The starting design is a 77-residue minibinder that lays one strand and one helix against a largely β-stranded surface of its target, an H-type lectin domain-containing protein.

Target: MEKKIGDSDFPMMVYGSIDKNGRITSGSNFSCHRESNGTYRIVFSLPFSEAPAVVGSQTNFGSMGESTLDQITFPFVYKDSCTVLTGGSSGSAEDRSFSFIALGPMGR

Starting design: MSELDKLKVTEERELGDKSLTIRFFVENPKTGKKRIITATQPKAFVDSPDLERRLEYAKLAAKIKFLLDEEGYFDRN

Predicted starting complex, target first:
């Protein structure tokens, strides 16, 4: 699945999926734990040289689940980590499964 | 032409009090499958000269995530 992307050197991509309890269900090169209801912390095994771009969606593993009313956000993104907020359709914090990609230049 | 180049992407940006939210609407035109994939940028980056470079990274990541979603990579357990 890895390929060179764009016109610049693009050295590092970290991706995976996490269940509602904060356990990793796919992916490598990061750790994750649930901090509180609807809040998770992802720590990258190797830091990026600057805060990466992080994208994601809630996956509702094992059920119908790409509700546009459920929102995921990444309020804090750093070279070595990010915070994930998940929620229900009302905007309240709720534990949810999700998947993500962090993409950016590698720390040297 | 890569599989990434075949994807149709539009975006909506919403500037709030503390952050810029970007929703990427990604579609595979051959299958008609669509996904909304979300990124957030801290508000401090909105006026940064690096914003467009960072948004290009985010857009690329969204396209890659779309392809992984289509392959079922994240649906396993």
């Amino acid at each position: 699945m890895e390929k060179k992307i764009g016109d610049s050197d693009f050295p590092m991509m970290v991706y995976g999926s996490i269940d509602k309890n904060g356990r990793i269900t796919s992916g490598s090169n990061f750790s994750c734990h649930r901090e509180s209801n609807g809040t998770y912390r992802i720590v990258f095994s190797l830091p990026f040289s600057e805060a990466p771009a992080v994208v994601g969606s809630q996956t509702n593993f094992g059920s119908m689940g790409e509700s546009t009313l459920d929102q995921i956000t990444f309020p804090f993104v750093y070279k070595d980590s990010c915070t994930v907020l998940t929620g229900g359709s009302s905007g309240s914090a709720e534990d949810r499964s999700f998947s993500f990609i962090a993409l950016g230049p590698m720390g040297r | 032409m890569s599989e990434l180049d075949k994807l149709k992407v539009t975006e909506e940006r919403e500037l709030g009090d503390k952050s810029l939210t970007i929703r990427f609407f990604v579609e595979n035109p051959k299958t008609g499958k669509k996904r909304i994939i979300t990124a957030t940028q801290p508000k401090a980056f909105v006026d940064s000269p690096d914003l467009e470079r960072r948004l290009e990274y985010a857009k690329l990541a969204a396209k890659i995530k779309f392809l992984l979603d289509e392959e079922g990579y994240f649906d396993r357990n």

On the binder's third strand, T38 pairs backbone to backbone with target G56. The binder's helix rests Y57, L60, A61, I64 and L68 on a mostly nonpolar patch comprising target M13, Y15, V55, I101 and L103 through P105. Binder R53 and R54 make polar contacts at one end, while Y73 and F74 follow in a loop at the other. All structures and binding effects here are computed predictions, not experimental observations.

## Position 1

With M to Q at position 1, predicted binding is essentially unaffected. Neither side chain at the binder's terminus keeps contact with the target. Binder T38 picks up contacts with target D70, to no evident benefit, and the starting design remains the incumbent, the best design so far.

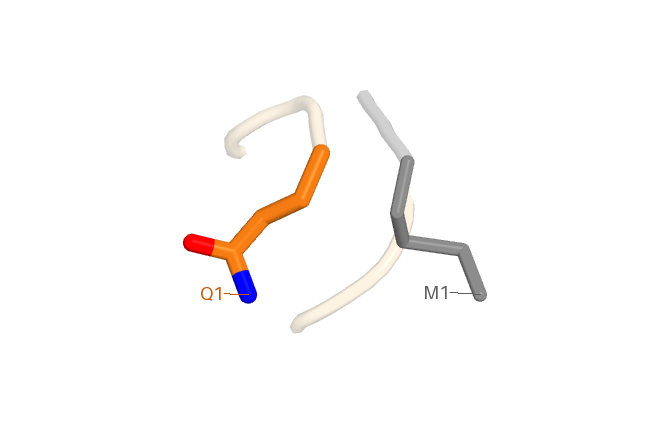
M to Q at position 1, old side chain gray and new orange; target residues, blue in the close-ups, are too distant to appear here. Each close-up shows one of several predicted models, with close polar atoms joined by dashes; the text follows the consensus of the predictions, so the two can differ.

## Position 53

Modeling suggests that M to R's neighbor in size, methionine, is no substitute: R to M at position 53 greatly loosens binding. The helix arginine forms a salt bridge with target E50, which uncharged methionine cannot supply. That loss is a plausible cause, though the mutant cannot be placed reliably on the target. The incumbent stays.

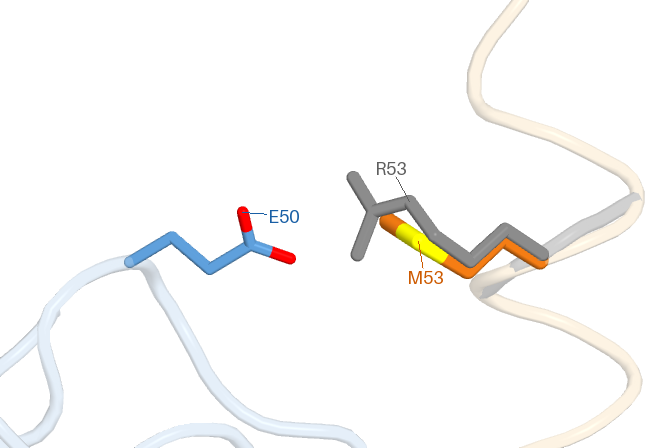
R to M at position 53 beside target E50, with the mutant laid onto the incumbent's pose.

## Position 77

N to D at position 77, placed in the incumbent, leaves predicted binding about where it was. Both residues only graze target T25 from the binder's tail, so the added charge probably has little to act on. The substitution is not kept.

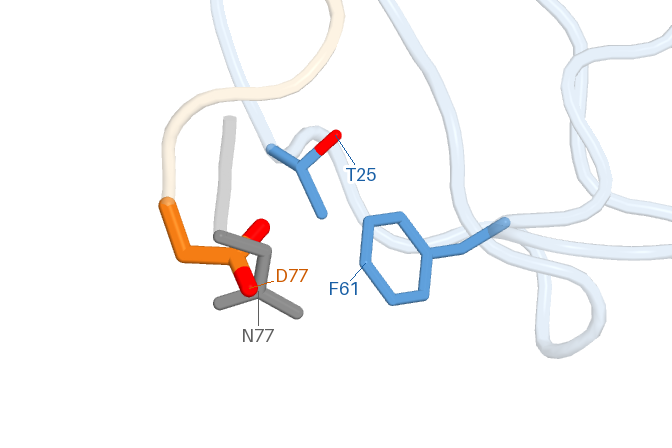
N to D at position 77, with target T25 and F61.

## Positions 35, 53 and 60

With R to H at position 35, R to E at position 53 and L to Q at position 60, the predicted hold is far looser than the incumbent's. Strand position 35 has no lasting contact either way. In the helix, E53 gives up the bridge to target E50 and may repel it, while polar Q60 only brushes target I5 and L103, where leucine packed against L103. The binder shifts, and its K65 leaves target V55. Blame cannot be apportioned, and all three are dropped.

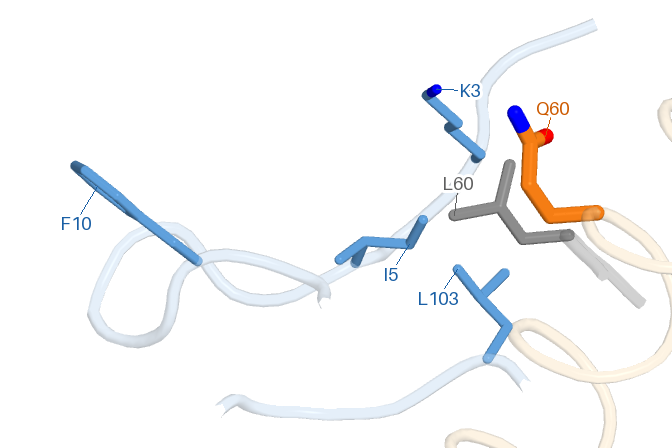
L to Q at position 60, with target K3, I5, F10 and L103.

## Positions 3, 62 and 65

With E to N at position 3, A to D at position 62 and K to P at position 65, predicted binding suffers severely. No dependable pose emerges. In the incumbent, E3 is uninvolved, A62 skims target V55, and K65 lies against target V55, G56, S99 and I101 while hydrogen-bonding to S57 and S99. Proline cannot make those bonds and tends to break helices, and aspartate would bring charge near a nonpolar surface. Either could matter; the mutant is discarded.

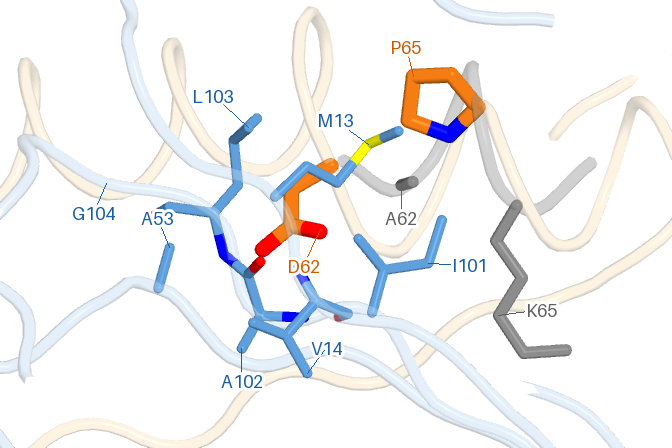
K to P at position 65 and A to D at position 62, laid onto the incumbent's pose near target M13, A53, I101 and L103.

## Position 74

The modeled complex suggests that F to W at position 74 does not appreciably change binding. The loop phenylalanine covers target G16, S17 and S99, and tryptophan also reaches Y15. The smaller ring apparently suffices, and it is retained.

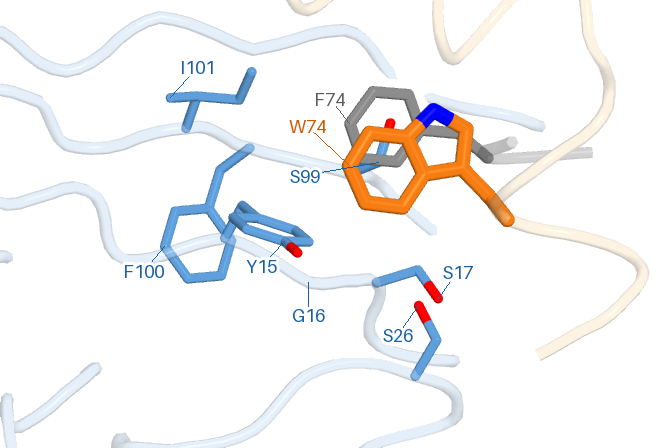
F to W at position 74, among target Y15, G16, S17 and S99.

## Positions 38, 58 and 65

T to N at position 38, A to F at position 58 and K to V at position 65 together shift predicted binding very unfavorably. The mutant's placement is uncertain, so only the old contacts offer clues. Binder T38 pairs with target G56 through its backbone, as asparagine could in principle. Phenylalanine may crowd target A53 and V55, which binder A58 just meets, and valine lacks lysine's reach and hydrogen bonds. No cause is isolated, and the incumbent stands.

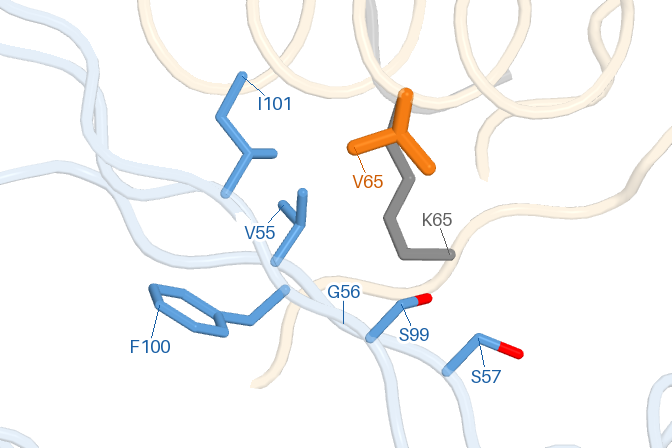
K to V at position 65, with target V55, G56, S57, S99 and I101.

## Position 76

With R to Y at position 76, the computed hold is neither firmer nor looser than the incumbent's. This tail residue trades a glancing contact with target F61 for one with T59, seemingly too slight to matter. Arginine stays.

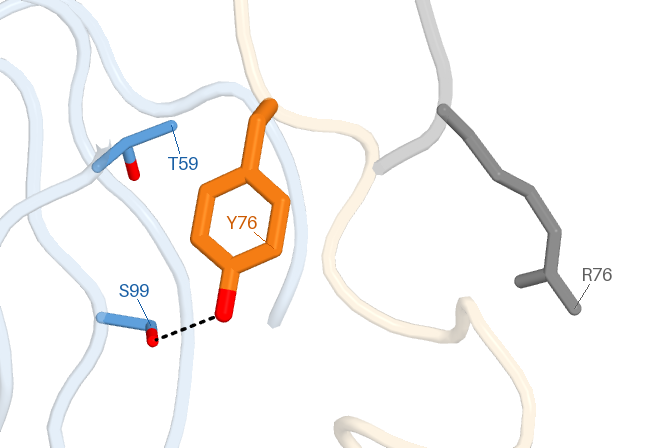
R to Y at position 76 near target T59 and S99, with the incumbent laid onto the mutant's pose.

## Positions 37, 68 and 74

With I to V at position 37, L to F at position 68 and F to I at position 74, predicted binding suffers. Strand residue V37 still meets target V55, and helix residue F68 extends from target Y15 to M13 and I101. Loop residue I74 leaves target G16 but touches Y15, S99 and I101, with a backbone hydrogen bond to S17. Binder Y73, however, loses target Y15, suggesting that repacking around this ring costs more than it returns. None is kept.

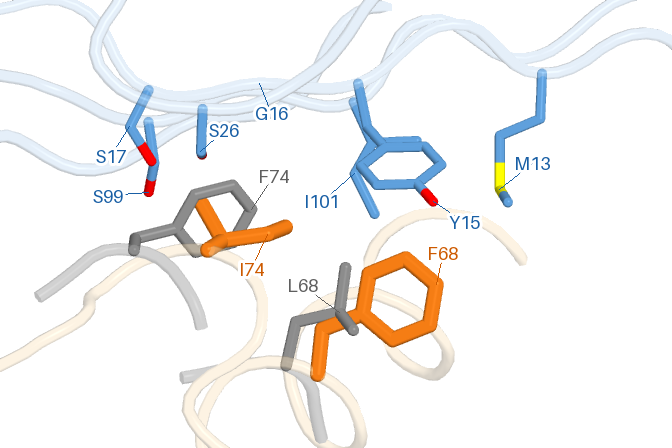
F to I at position 74 and L to F at position 68, with target M13, Y15, S17, S99 and I101.

## Position 68

Modeling suggests that L to K at position 68 sharply loosens binding. Leucine rests against target Y15, whereas the mutant has no trustworthy pose. A charged group is probably ill suited to this nonpolar contact, and leucine remains.

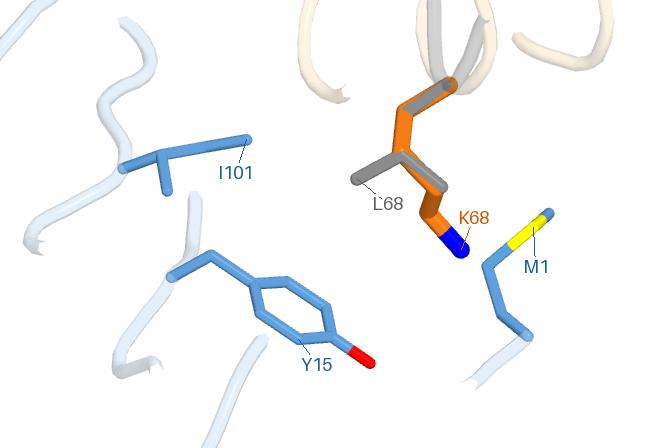
L to K at position 68, laid onto the incumbent's pose beside target M1, Y15 and I101.

## Position 39

A to G at position 39, placed in the incumbent, favorably shifts predicted binding. Both residues lightly touch target V54 and V55 from the third strand, and binder K65 loses its contact with V55, so the contacts do not explain the gain. Removing the methyl may let the strand settle more comfortably. This mutant becomes the incumbent.

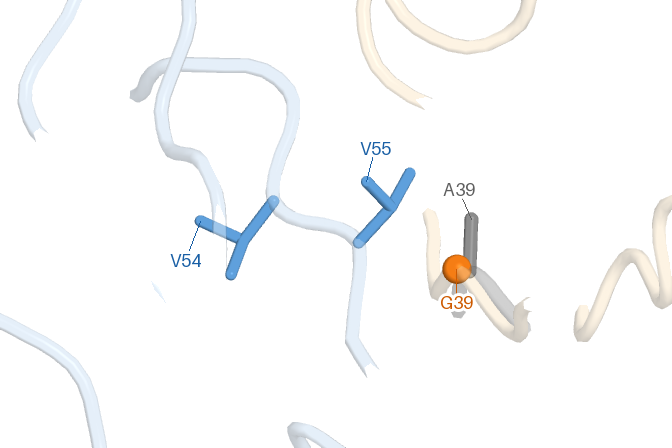
A to G at position 39, beside target V54 and V55.

## Position 50

With D to K at position 50, the predicted hold is about the same as the new incumbent's. The helix aspartate has no steady partner, while lysine bridges to target E50. Binder R54 loses its own bridge to E50, however, so one ion pair may simply replace another. Binder R76 also gains contact with target T25. The incumbent is unchanged.

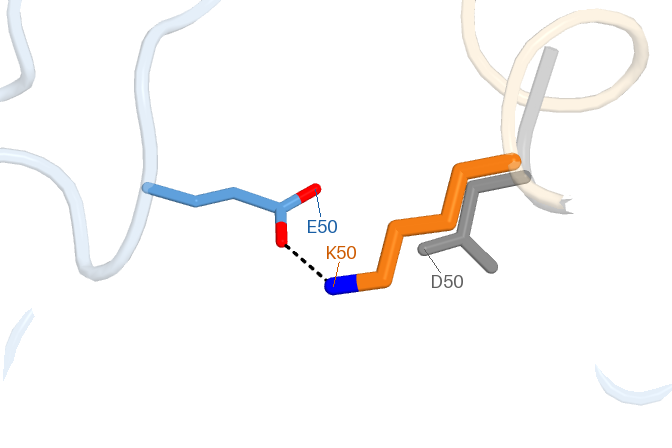
D to K at position 50, with target E50.

## Position 54

With R to I at position 54, predicted binding suffers. In the incumbent, this helix arginine bridges to target E50 and hydrogen-bonds to the backbone of target A51. Isoleucine instead leans on target A53, and binder T40 loses its hydrogen bond to the backbone of target F74. Nonpolar packing seems poor compensation, so arginine stays.

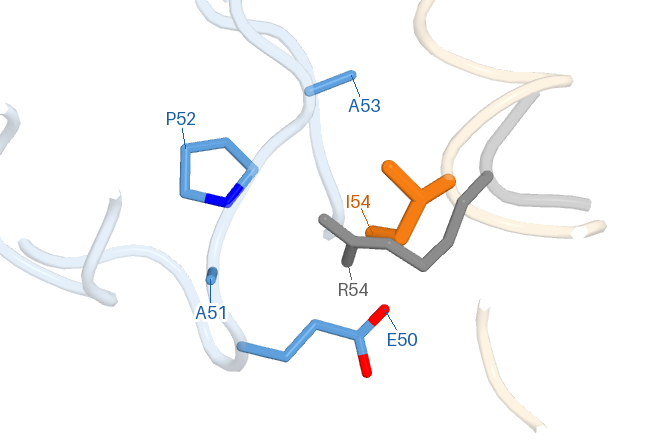
R to I at position 54, with target E50, A51, P52 and A53.

## Positions 39, 75 and 77

The modeled complex suggests that G to V at position 39, D to R at position 75 and N to D at position 77 together loosen binding. In the tail, position 75 keeps target F61, while position 77 loses target S26. V39 only grazes target V55, but its neighbors let go: T38 loses its backbone bond to target G56, and T40 its bond and packing with target F74. Branched valine may disturb the strand pairing, though it is not tested alone. The mutant is set aside.

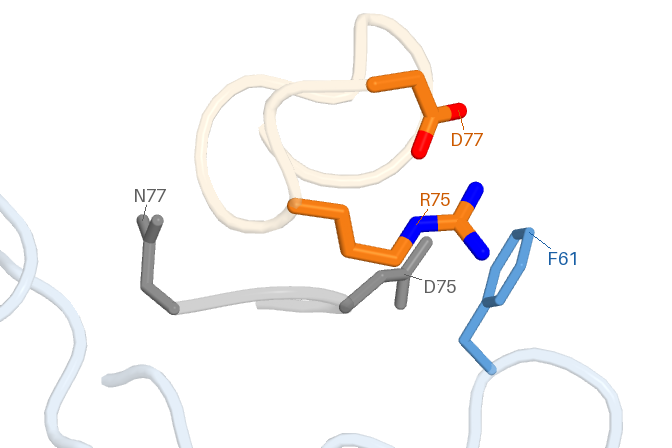
N to D at position 77 and D to R at position 75 near target F61, with the incumbent laid onto the mutant's pose.

## Position 53 again

R to Q at position 53 unfavorably shifts the incumbent's predicted binding. Glutamine finds no lasting partner, and the bridges from binder positions 53 and 54 to target E50 both disappear, although binder P42 gains target V77. As with methionine and glutamate, losing positive charge is the likely cost. R53 is retained.

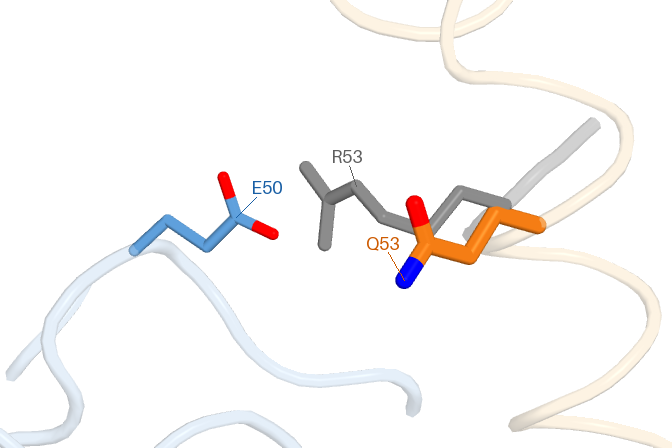
R to Q at position 53, with target E50.

## Positions 19, 24 and 50

With S to V at position 19, F to Y at position 24 and D to K at position 50, the predicted hold is firmer than the incumbent's. On the second strand, V19 meets target P75 where serine had no steady contact, and Y24, like phenylalanine, only skims target V55. K50 again takes over R54's bridge to target E50. Binder T40 moves its packing from target F74 to T73, and binder P42 gains target P75 and V77. Since K50 alone made little difference, the wider nonpolar contact is a plausible explanation, but no substitution can be credited individually. All three are kept.

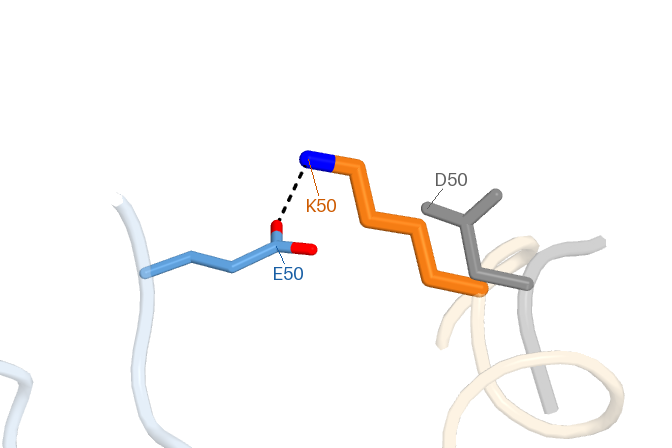
D to K at position 50, beside target E50.

## What the target asks of a binder

The best design overall carries V19, Y24, G39 and K50. It is predicted to bind far better than the start, with a confidently modeled interface.

Final design: MSELDKLKVTEERELGDKVLTIRYFVENPKTGKKRIITGTQPKAFVDSPKLERRLEYAKLAAKIKFLLDEEGYFDRN

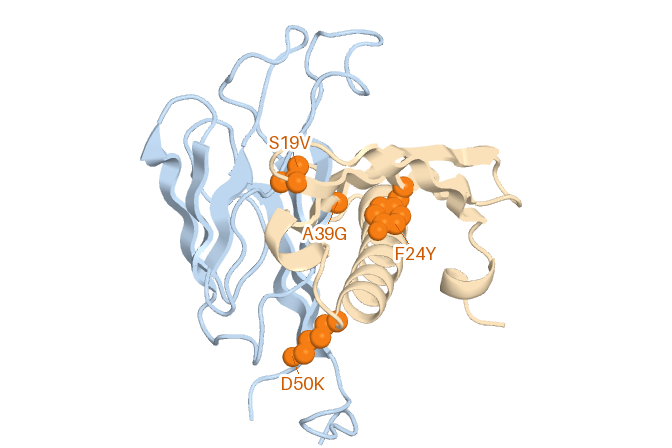
The final complex, target pale blue and binder pale orange, with side chains that differ from the start as orange spheres.

The predictions favor a binder strand that hydrogen-bonds to the backbone of target G56 and F74 through T38 and T40, with glycine between them. Nonpolar residues accompany it: binder I37 against target V55, and binder V19 and P42 around target P75.

Along the helix, they favor nonpolar side chains at 57, 60, 61, 64 and 68, with K65 reaching target S57 and S99, although K65 was replaced only in combinations. Binder Y73 and F74 cover the region of target Y15, and tryptophan serves about equally at 74. Near target E50, arginine is preferred at binder positions 53 and 54, though K50 holds the salt bridge in the final model and R54 bonds to the backbone of target A51 and P52.

The predictions disfavor removing those arginines or putting lysine at 68 and, less certainly, adding bulk at 39 or proline within the helix. Single substitutions at the binder's ends offer little.